# Antibody Fv variants against a DNA repair methyltransferase

The target is methylated-DNA–protein-cysteine S-methyltransferase, which repairs DNA by moving an alkyl group from a damaged base onto its own cysteine.

Target sequence: MALTEFQQLVYEKTQEIPRGMVSTYKEIAAAIGRPKAVRAVGSALNKNPTPIAVPCHRVVRSDLSLGGFSKGVEMKKRLLESEGVIIVGNRVKARVYRF

The site combines a helical face, including E5, Q8, L9, Y11, E12, Q15 and E16, with loop residues such as L3, P49, T50, I52 and V54. The binder is an antibody Fv.

Starting design: VH: EVQLVESGGGLVQPGGSLRLSCAASGLTLRSYQMRWVRQAPGKGLEWVSLILLLGKTGYADSVKGRFIISRHNSKNILYLQMNSLRAEDTAVYFCARAFMVGFLDVWGQGTAVTVSA VL: DIQLTQSPSFLSASVGDRVTITCRASQGIDYNLAWYQQKPGRAPKLLIYAANKLQSGVPSRFSGSGSGTVFTLTISSLQPEDFATYYCQQSSRSSDTFGQGTKLEIK

This is the structural model for those sequences.
Amino acid sequence: MALTEFQQLVYEKTQEIPRGMVSTYKEIAAAIGRPKAVRAVGSALNKNPTPIAVPCHRVVRSDLSLGGFSKGVEMKKRLLESEGVIIVGNRVKARVYRF
Amino acid sequence: EVQLVESGGGLVQPGGSLRLSCAASGLTLRSYQMRWVRQAPGKGLEWVSLILLLGKTGYADSVKGRFIISRHNSKNILYLQMNSLRAEDTAVYFCARAFMVGFLDVWGQGTAVTVSA
Amino acid sequence: DIQLTQSPSFLSASVGDRVTITCRASQGIDYNLAWYQQKPGRAPKLLIYAANKLQSGVPSRFSGSGSGTVFTLTISSLQPEDFATYYCQQSSRSSDTFGQGTKLEIK
């Protein structure tokens, strides 16, 4: 499977997010030197061929709302909760990891 | 097609220096994380060094402070500068391309380094 | 600081046998584990990535399973060309670790 350089940058940065924490699409875009590419980061994470190994479920919107997930939002909630992340309604109550 | 070719191995005395090269064809090195992995005669694989897409590097404790990984993007070559060489550095050295989070899908054939008096 | 321990270190089996090799991590690594095959005098070859994903071009008799700390590589029907040493590997952003290897001989 051929991955673009952009996808690999996104996946590399996503791997930095520790279990029990989250980061945002905006934070990842900034960290890879592409601060205007927030939507593209979301697309790359949705196409992640190895969820959990690349922990795309730990990436949320800047307002801490969950956002999408390739295996569905309910699975994203379950994964985050198994890592000790508290979710109230559609919003995550966790520290935002800064790169 | 996609190929990595190591060079620069040879016989060197303890305390000496050697620079290994890994030339890439069919891929752009700056688009991938890269690794150096070594294998002493009759032994298993041992990770030596890595370089991430944005240039962060990592080293095994056994080589830290003596070895330097780098790449020349326009030449499409990965380097390993080995200083203060020791007998235990004797090995075949492989360069490898990583995809995703560090899965090594392309390997060179290796270059042999012998550190002996 | 993650250690990977493979078992067994040495295995002898017949063509057609099911073979299982285990890799244990000293701490949880989720699905961040790969398996490699290496034949004498050759470079390693990636078999399985992300614990259970089959690499392109690898025969379907190879499979991987496990997560967290215990992982297995299975060869469902051993072939003569499977004589090799097998390594597990985990990677982080700062370091990699390989298991010590499992040498598989064909009876």

Binder residues carry H: for the heavy chain or L: for the light chain, and target residues have no prefix. Numbering is sequential along each chain and follows no antibody scheme. All structures and binding effects here are computed, and none is measured.

At the start, CDR-H1 and CDR-H2 lie against the helix, CDR-H3 reaches both helix and loops, and the light chain touches T50, I52, Q15 and E16.

## H:S31Y

Introduce H:S31Y and what you get is a predicted decline in binding. The CDR-H1 serine hydrogen-bonds to E5. Tyrosine still rests against E5 and keeps the backbone hydrogen bond to Q8, but loses the bond to E5. Its large ring may fit poorly beside this glutamate. The starting design remains the running best.

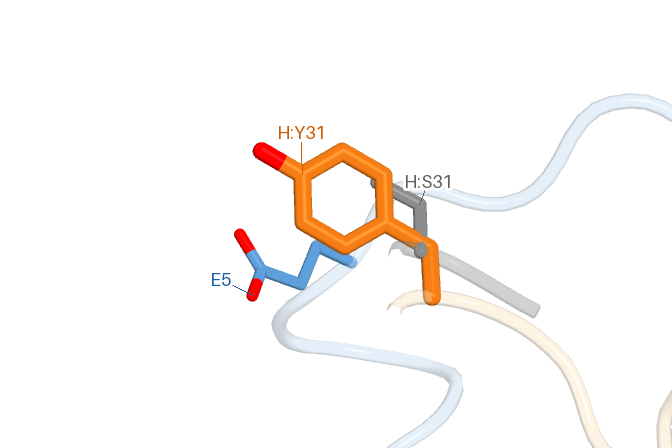
H:S31Y is shown beside E5, with the old side chain in gray, the new one in orange and target residues in blue. Here and below, any dashes link polar atoms that lie close in one sampled model; the text follows the consensus of the predictions, so the two can differ.

## L:S91H

The L:S91H variant is expected to bind on par with the running best. In CDR-L3, serine only grazes Q15, whereas histidine hydrogen-bonds to it. H:V101 gains contact with Y11, but H:S31 loses its bond to E5, so the changes may cancel. The serine stays.

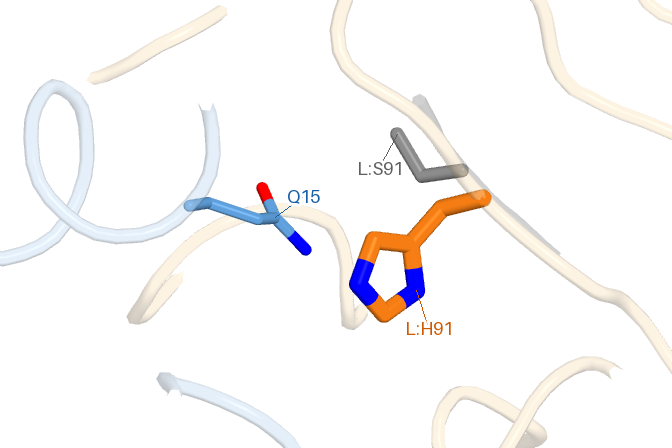
L:S91H is shown with Q15.

## H:L52V

The H:L52V variant binds the target worse in the model and is dropped. Leucine and valine both lie against E12 at this CDR-H2 position, so the contacts do not explain the decline.

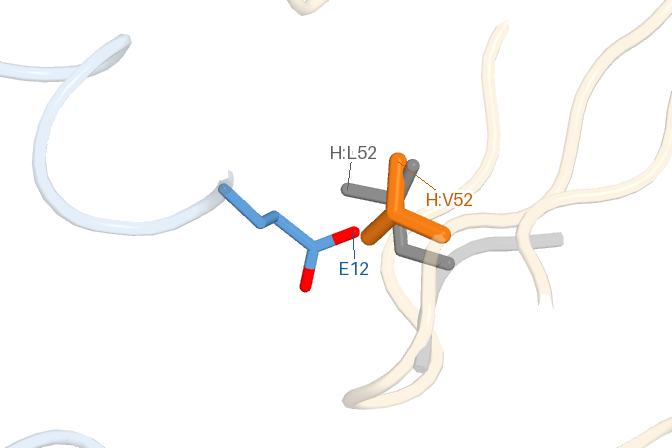
H:L52V is shown with E12.

## H:M100L

With H:M100L, predicted binding is about the same. The CDR-H3 methionine sits among L3, Y11, P49, T50 and V54, and leucine, similarly large and nonpolar, touches the same residues. The bond from H:S31 to E5 disappears without evident cost. The running best is unchanged.

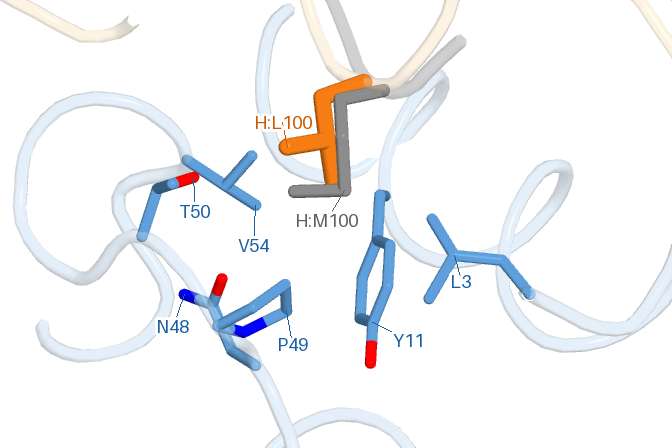
H:M100L is shown with L3, Y11, N48, P49, T50 and V54.

## H:M100V

Swapping in H:M100V is predicted to make the Fv a stronger binder. Of methionine's partners, valine keeps only L3. Elsewhere, H:F99 gains a backbone hydrogen bond to Q8 and L:D30 a salt bridge with R19. H:S31 and H:Y32 lose their contacts with Q8, and H:V101 leaves V54.

A short, β-branched side chain may let the Fv settle more favorably against the target, even though it touches less itself. This variant becomes the running best.

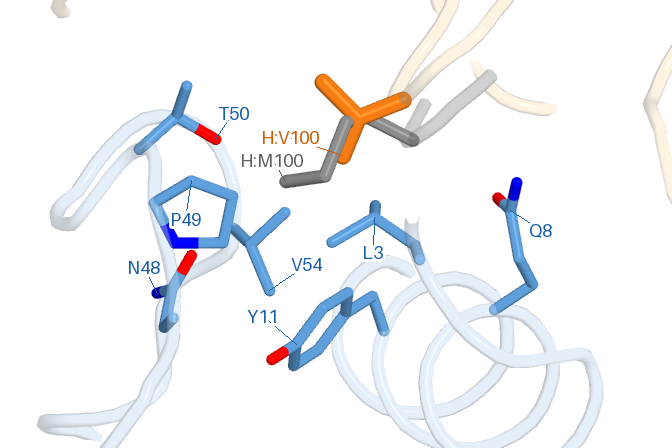
H:M100V is shown with L3, Q8, Y11, N48, P49, T50 and V54.

## H:Q33H

Introduce H:Q33H and computed binding falls sharply. The CDR-H1 glutamine hydrogen-bonds to E12, while histidine merely lies against it. H:L53 also loses its backbone bond and packing with E12, and H:F99 its backbone bond to Q8.

A new salt bridge from L:R93 to E12 and a restored bond from H:S31 to Q8 do not make up for this. The rigid ring probably disturbs the arrangement around E12 that flexible glutamine allows. Glutamine is retained.

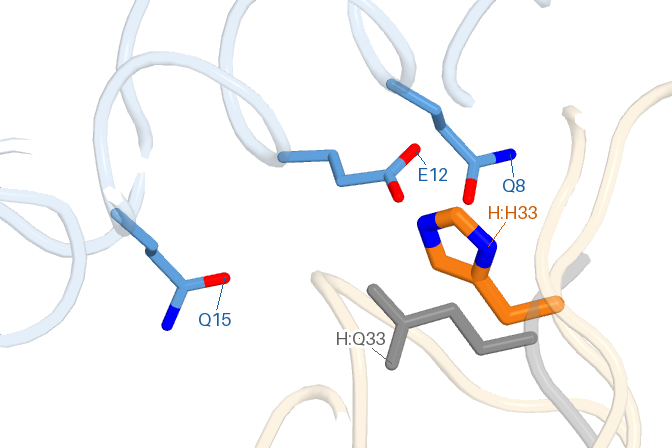
H:Q33H is shown with Q8, E12 and Q15.

## L:R93K

The L:R93K variant will presumably bind on par with the running best. This CDR-L3 arginine forms a salt bridge with E16, hydrogen-bonds to the E12 backbone and touches Q15, but it also lies near the positively charged K13. Lysine keeps only packing against E16, while H:Y32 regains Q8. Arginine's polar contacts seem to bring little net benefit, though it stays in place.

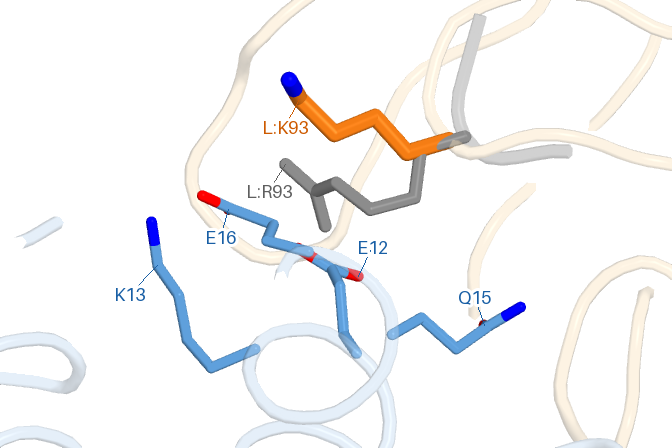
L:R93K is shown with E12, K13, Q15 and E16.

## H:L53N

The H:L53N variant is predicted to bind the target worse. In CDR-H2, leucine lies across Q8, L9 and E12. Asparagine keeps the packing and backbone hydrogen bond with E12 but loses Q8 and L9. The likely cost is nonpolar cover on the helix, which added contacts from H:Y32 to Q8 and H:V100 to Y11 do not offset. Leucine is kept.

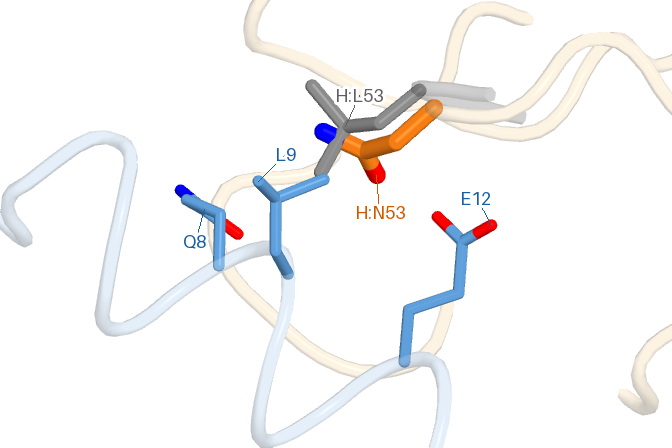
H:L53N is shown with Q8, L9 and E12.

## H:V100T

For H:V100T, the prediction is about the same binding. Threonine trades valine's contact with L3 for packing on P49 and a hydrogen bond to T50. Neighboring CDR-H3 residues pick up P49, T50 and V54, while H:F99 loses its backbone bond to Q8. Since threonine and valine share a shape, compactness may matter more here than polarity. Valine remains.

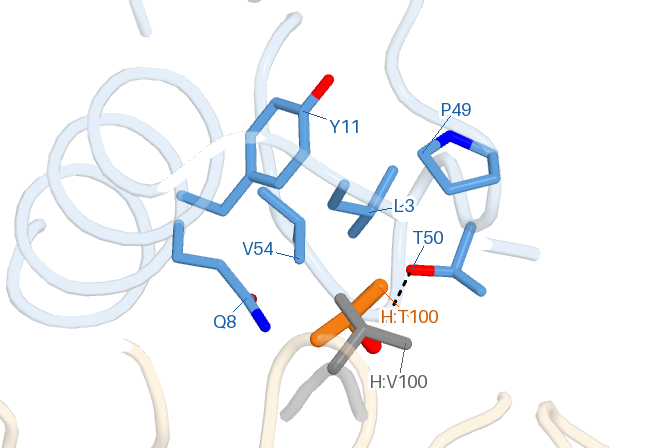
H:V100T is shown with L3, Q8, Y11, P49, T50 and V54.

## L:R93A

Swapping in L:R93A leaves an equally good binder in the model. Alanine hardly reaches Q15 and E16, giving up arginine's salt bridge and hydrogen bond along with its unfavorable approach to K13. H:V100 gains Y11 and H:V101 gains V54. A positive charge appears dispensable at this position. The running best stands.

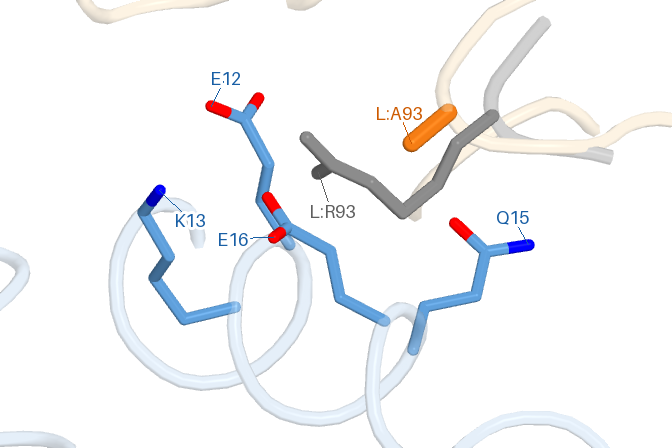
L:R93A is shown with E12, K13, Q15 and E16.

## H:L52R+L:N32R

Introduce H:L52R+L:N32R and what you get is a predicted improvement in binding. H:R52 keeps leucine's packing on E12 and adds salt bridges with E12 and E16, a natural match for this acidic stretch. In CDR-L1, L:R32 reaches A53, where asparagine had no lasting target contact.

Meanwhile L:R93 gives up Q15 and its salt bridge with E16, and no longer sits close to K13. Neither replacement is tested alone, so the gain belongs to the pair. Both enter the running best.

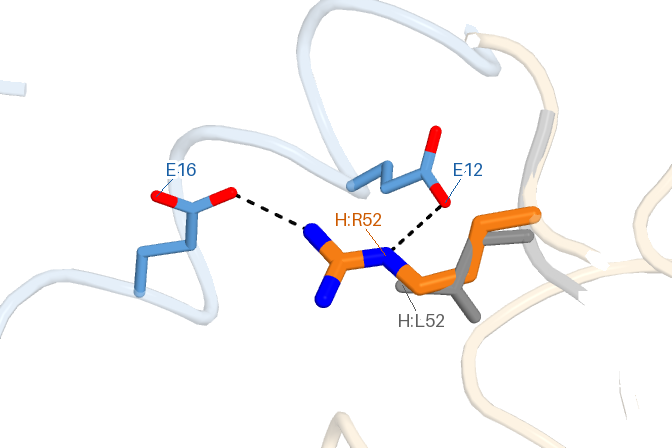
H:L52R is shown with E12 and E16.

## H:S31H

The H:S31H variant is expected to match the running best. Serine now only rests against E5, and histidine adds a hydrogen bond to it. However, H:Q33 loses its bond to E12, which may offset the gain. The replacement is not carried forward.

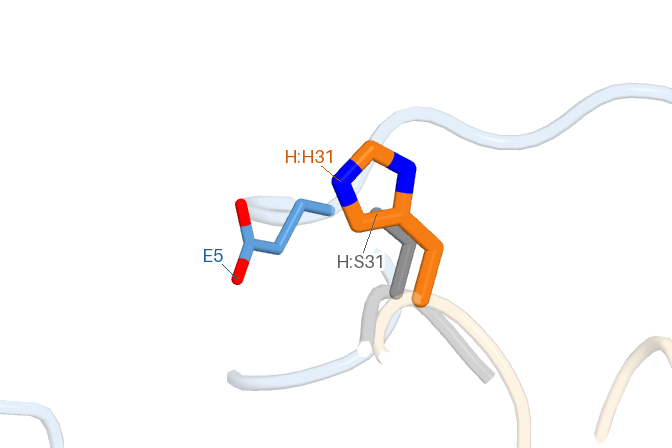
H:S31H is shown with E5.

## H:F99L+L:R93V

The H:F99L+L:R93V variant binds about as well in the model. In CDR-H3, leucine keeps phenylalanine's contact with M1 but loses the backbone bond to Q8. L:V93 packs against E12 and Q15, where arginine touched E16. H:Q33 gains packing on E12 and H:V101 loses A53. The replacements could each be neutral or could offset one another, and neither is kept.

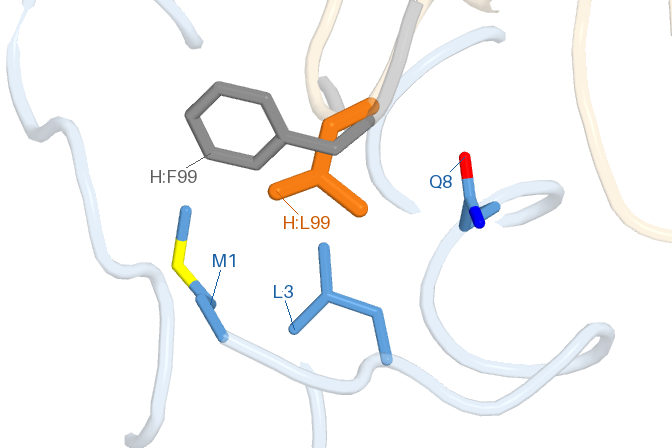
H:F99L is shown with M1, L3 and Q8.

## H:S31N+H:R52S

With H:S31N+H:R52S, predicted binding is again about the same. H:N31 lies against E5 as serine did. H:S52 exchanges arginine's salt bridges for a hydrogen bond to E12. H:K56 now pairs with E16 and the H:L54 backbone bonds to E12, while H:Q33 loses its bond there. CDR-H2 seems able to satisfy these glutamates in more than one way. The running best keeps H:S31 and H:R52.

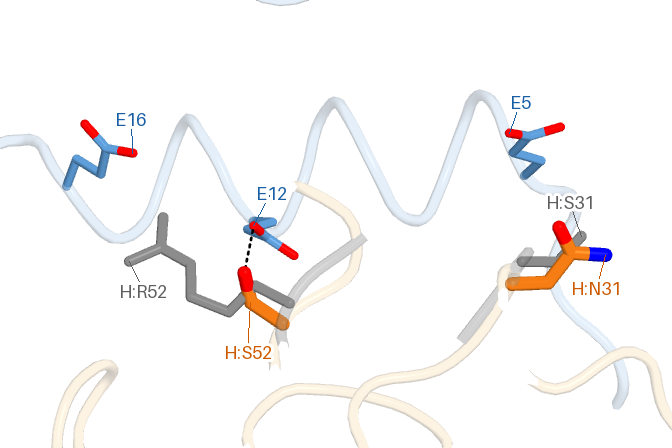
H:R52S and H:S31N are shown with E5, E12 and E16.

## L:R93I

Swapping in L:R93I is predicted to give a stronger binder. Arginine here only touches E16. Isoleucine packs against E12 and Q15 instead, and H:Q33 adds packing on E12.

With H:R52 pairing with the glutamates, a branched nonpolar side chain may be more useful covering the carbon portions of E12 and Q15. Valine made the same contacts without a gain, but came with H:F99L, so the advantage of isoleucine over valine is uncertain. This variant becomes the running best.

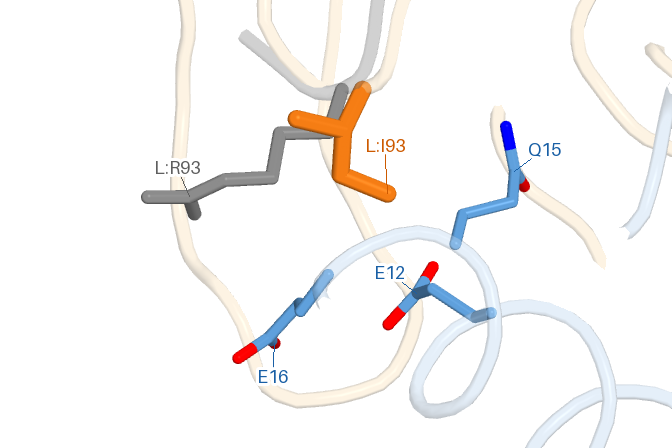
L:R93I is shown with E12, Q15 and E16.

## The final design

The best design overall carries H:L52R+H:M100V+L:N32R+L:R93I. It is predicted to bind far better than the starting design, and its interface is modelled with confidence.

Final design: VH: EVQLVESGGGLVQPGGSLRLSCAASGLTLRSYQMRWVRQAPGKGLEWVSLIRLLGKTGYADSVKGRFIISRHNSKNILYLQMNSLRAEDTAVYFCARAFVVGFLDVWGQGTAVTVSA VL: DIQLTQSPSFLSASVGDRVTITCRASQGIDYRLAWYQQKPGRAPKLLIYAANKLQSGVPSRFSGSGSGTVFTLTISSLQPEDFATYYCQQSSISSDTFGQGTKLEIK

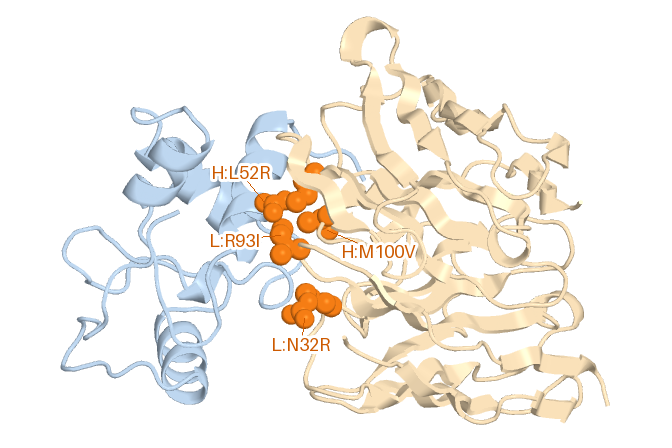
The whole final complex is shown with the target in pale blue, the binder in pale orange and the side chains that differ from the start as orange spheres.

## What this target wants from a binder

The predictions favor an interface centered on E12, with polar partners for its carboxylate and nonpolar cover around it. That means glutamine at H:33, leucine at H:53 across Q8 and L9, and isoleucine at L:93 against E12 and Q15. Arginine at H:52 pairs with E12 and E16, though its gain is shared with L:R32 at A53, and serine there does as well in the H:S31N+H:R52S variant.

Near L3 and Y11, the predictions favor a short, β-branched residue at H:100, either valine or threonine, over methionine or leucine. Around this core, the final model pairs H:R30 with E5 and L:D30 with R19, bonds the H:F99 backbone to Q8, and lays the light chain over T50 and I52.

The replacements to avoid, on these predictions, are histidine at H:33 above all, then asparagine at H:53, valine at H:52 and tyrosine at H:31. An added hydrogen bond at L:91 or H:31 brings no computed gain when another is lost elsewhere, so each replacement is best judged across the whole interface.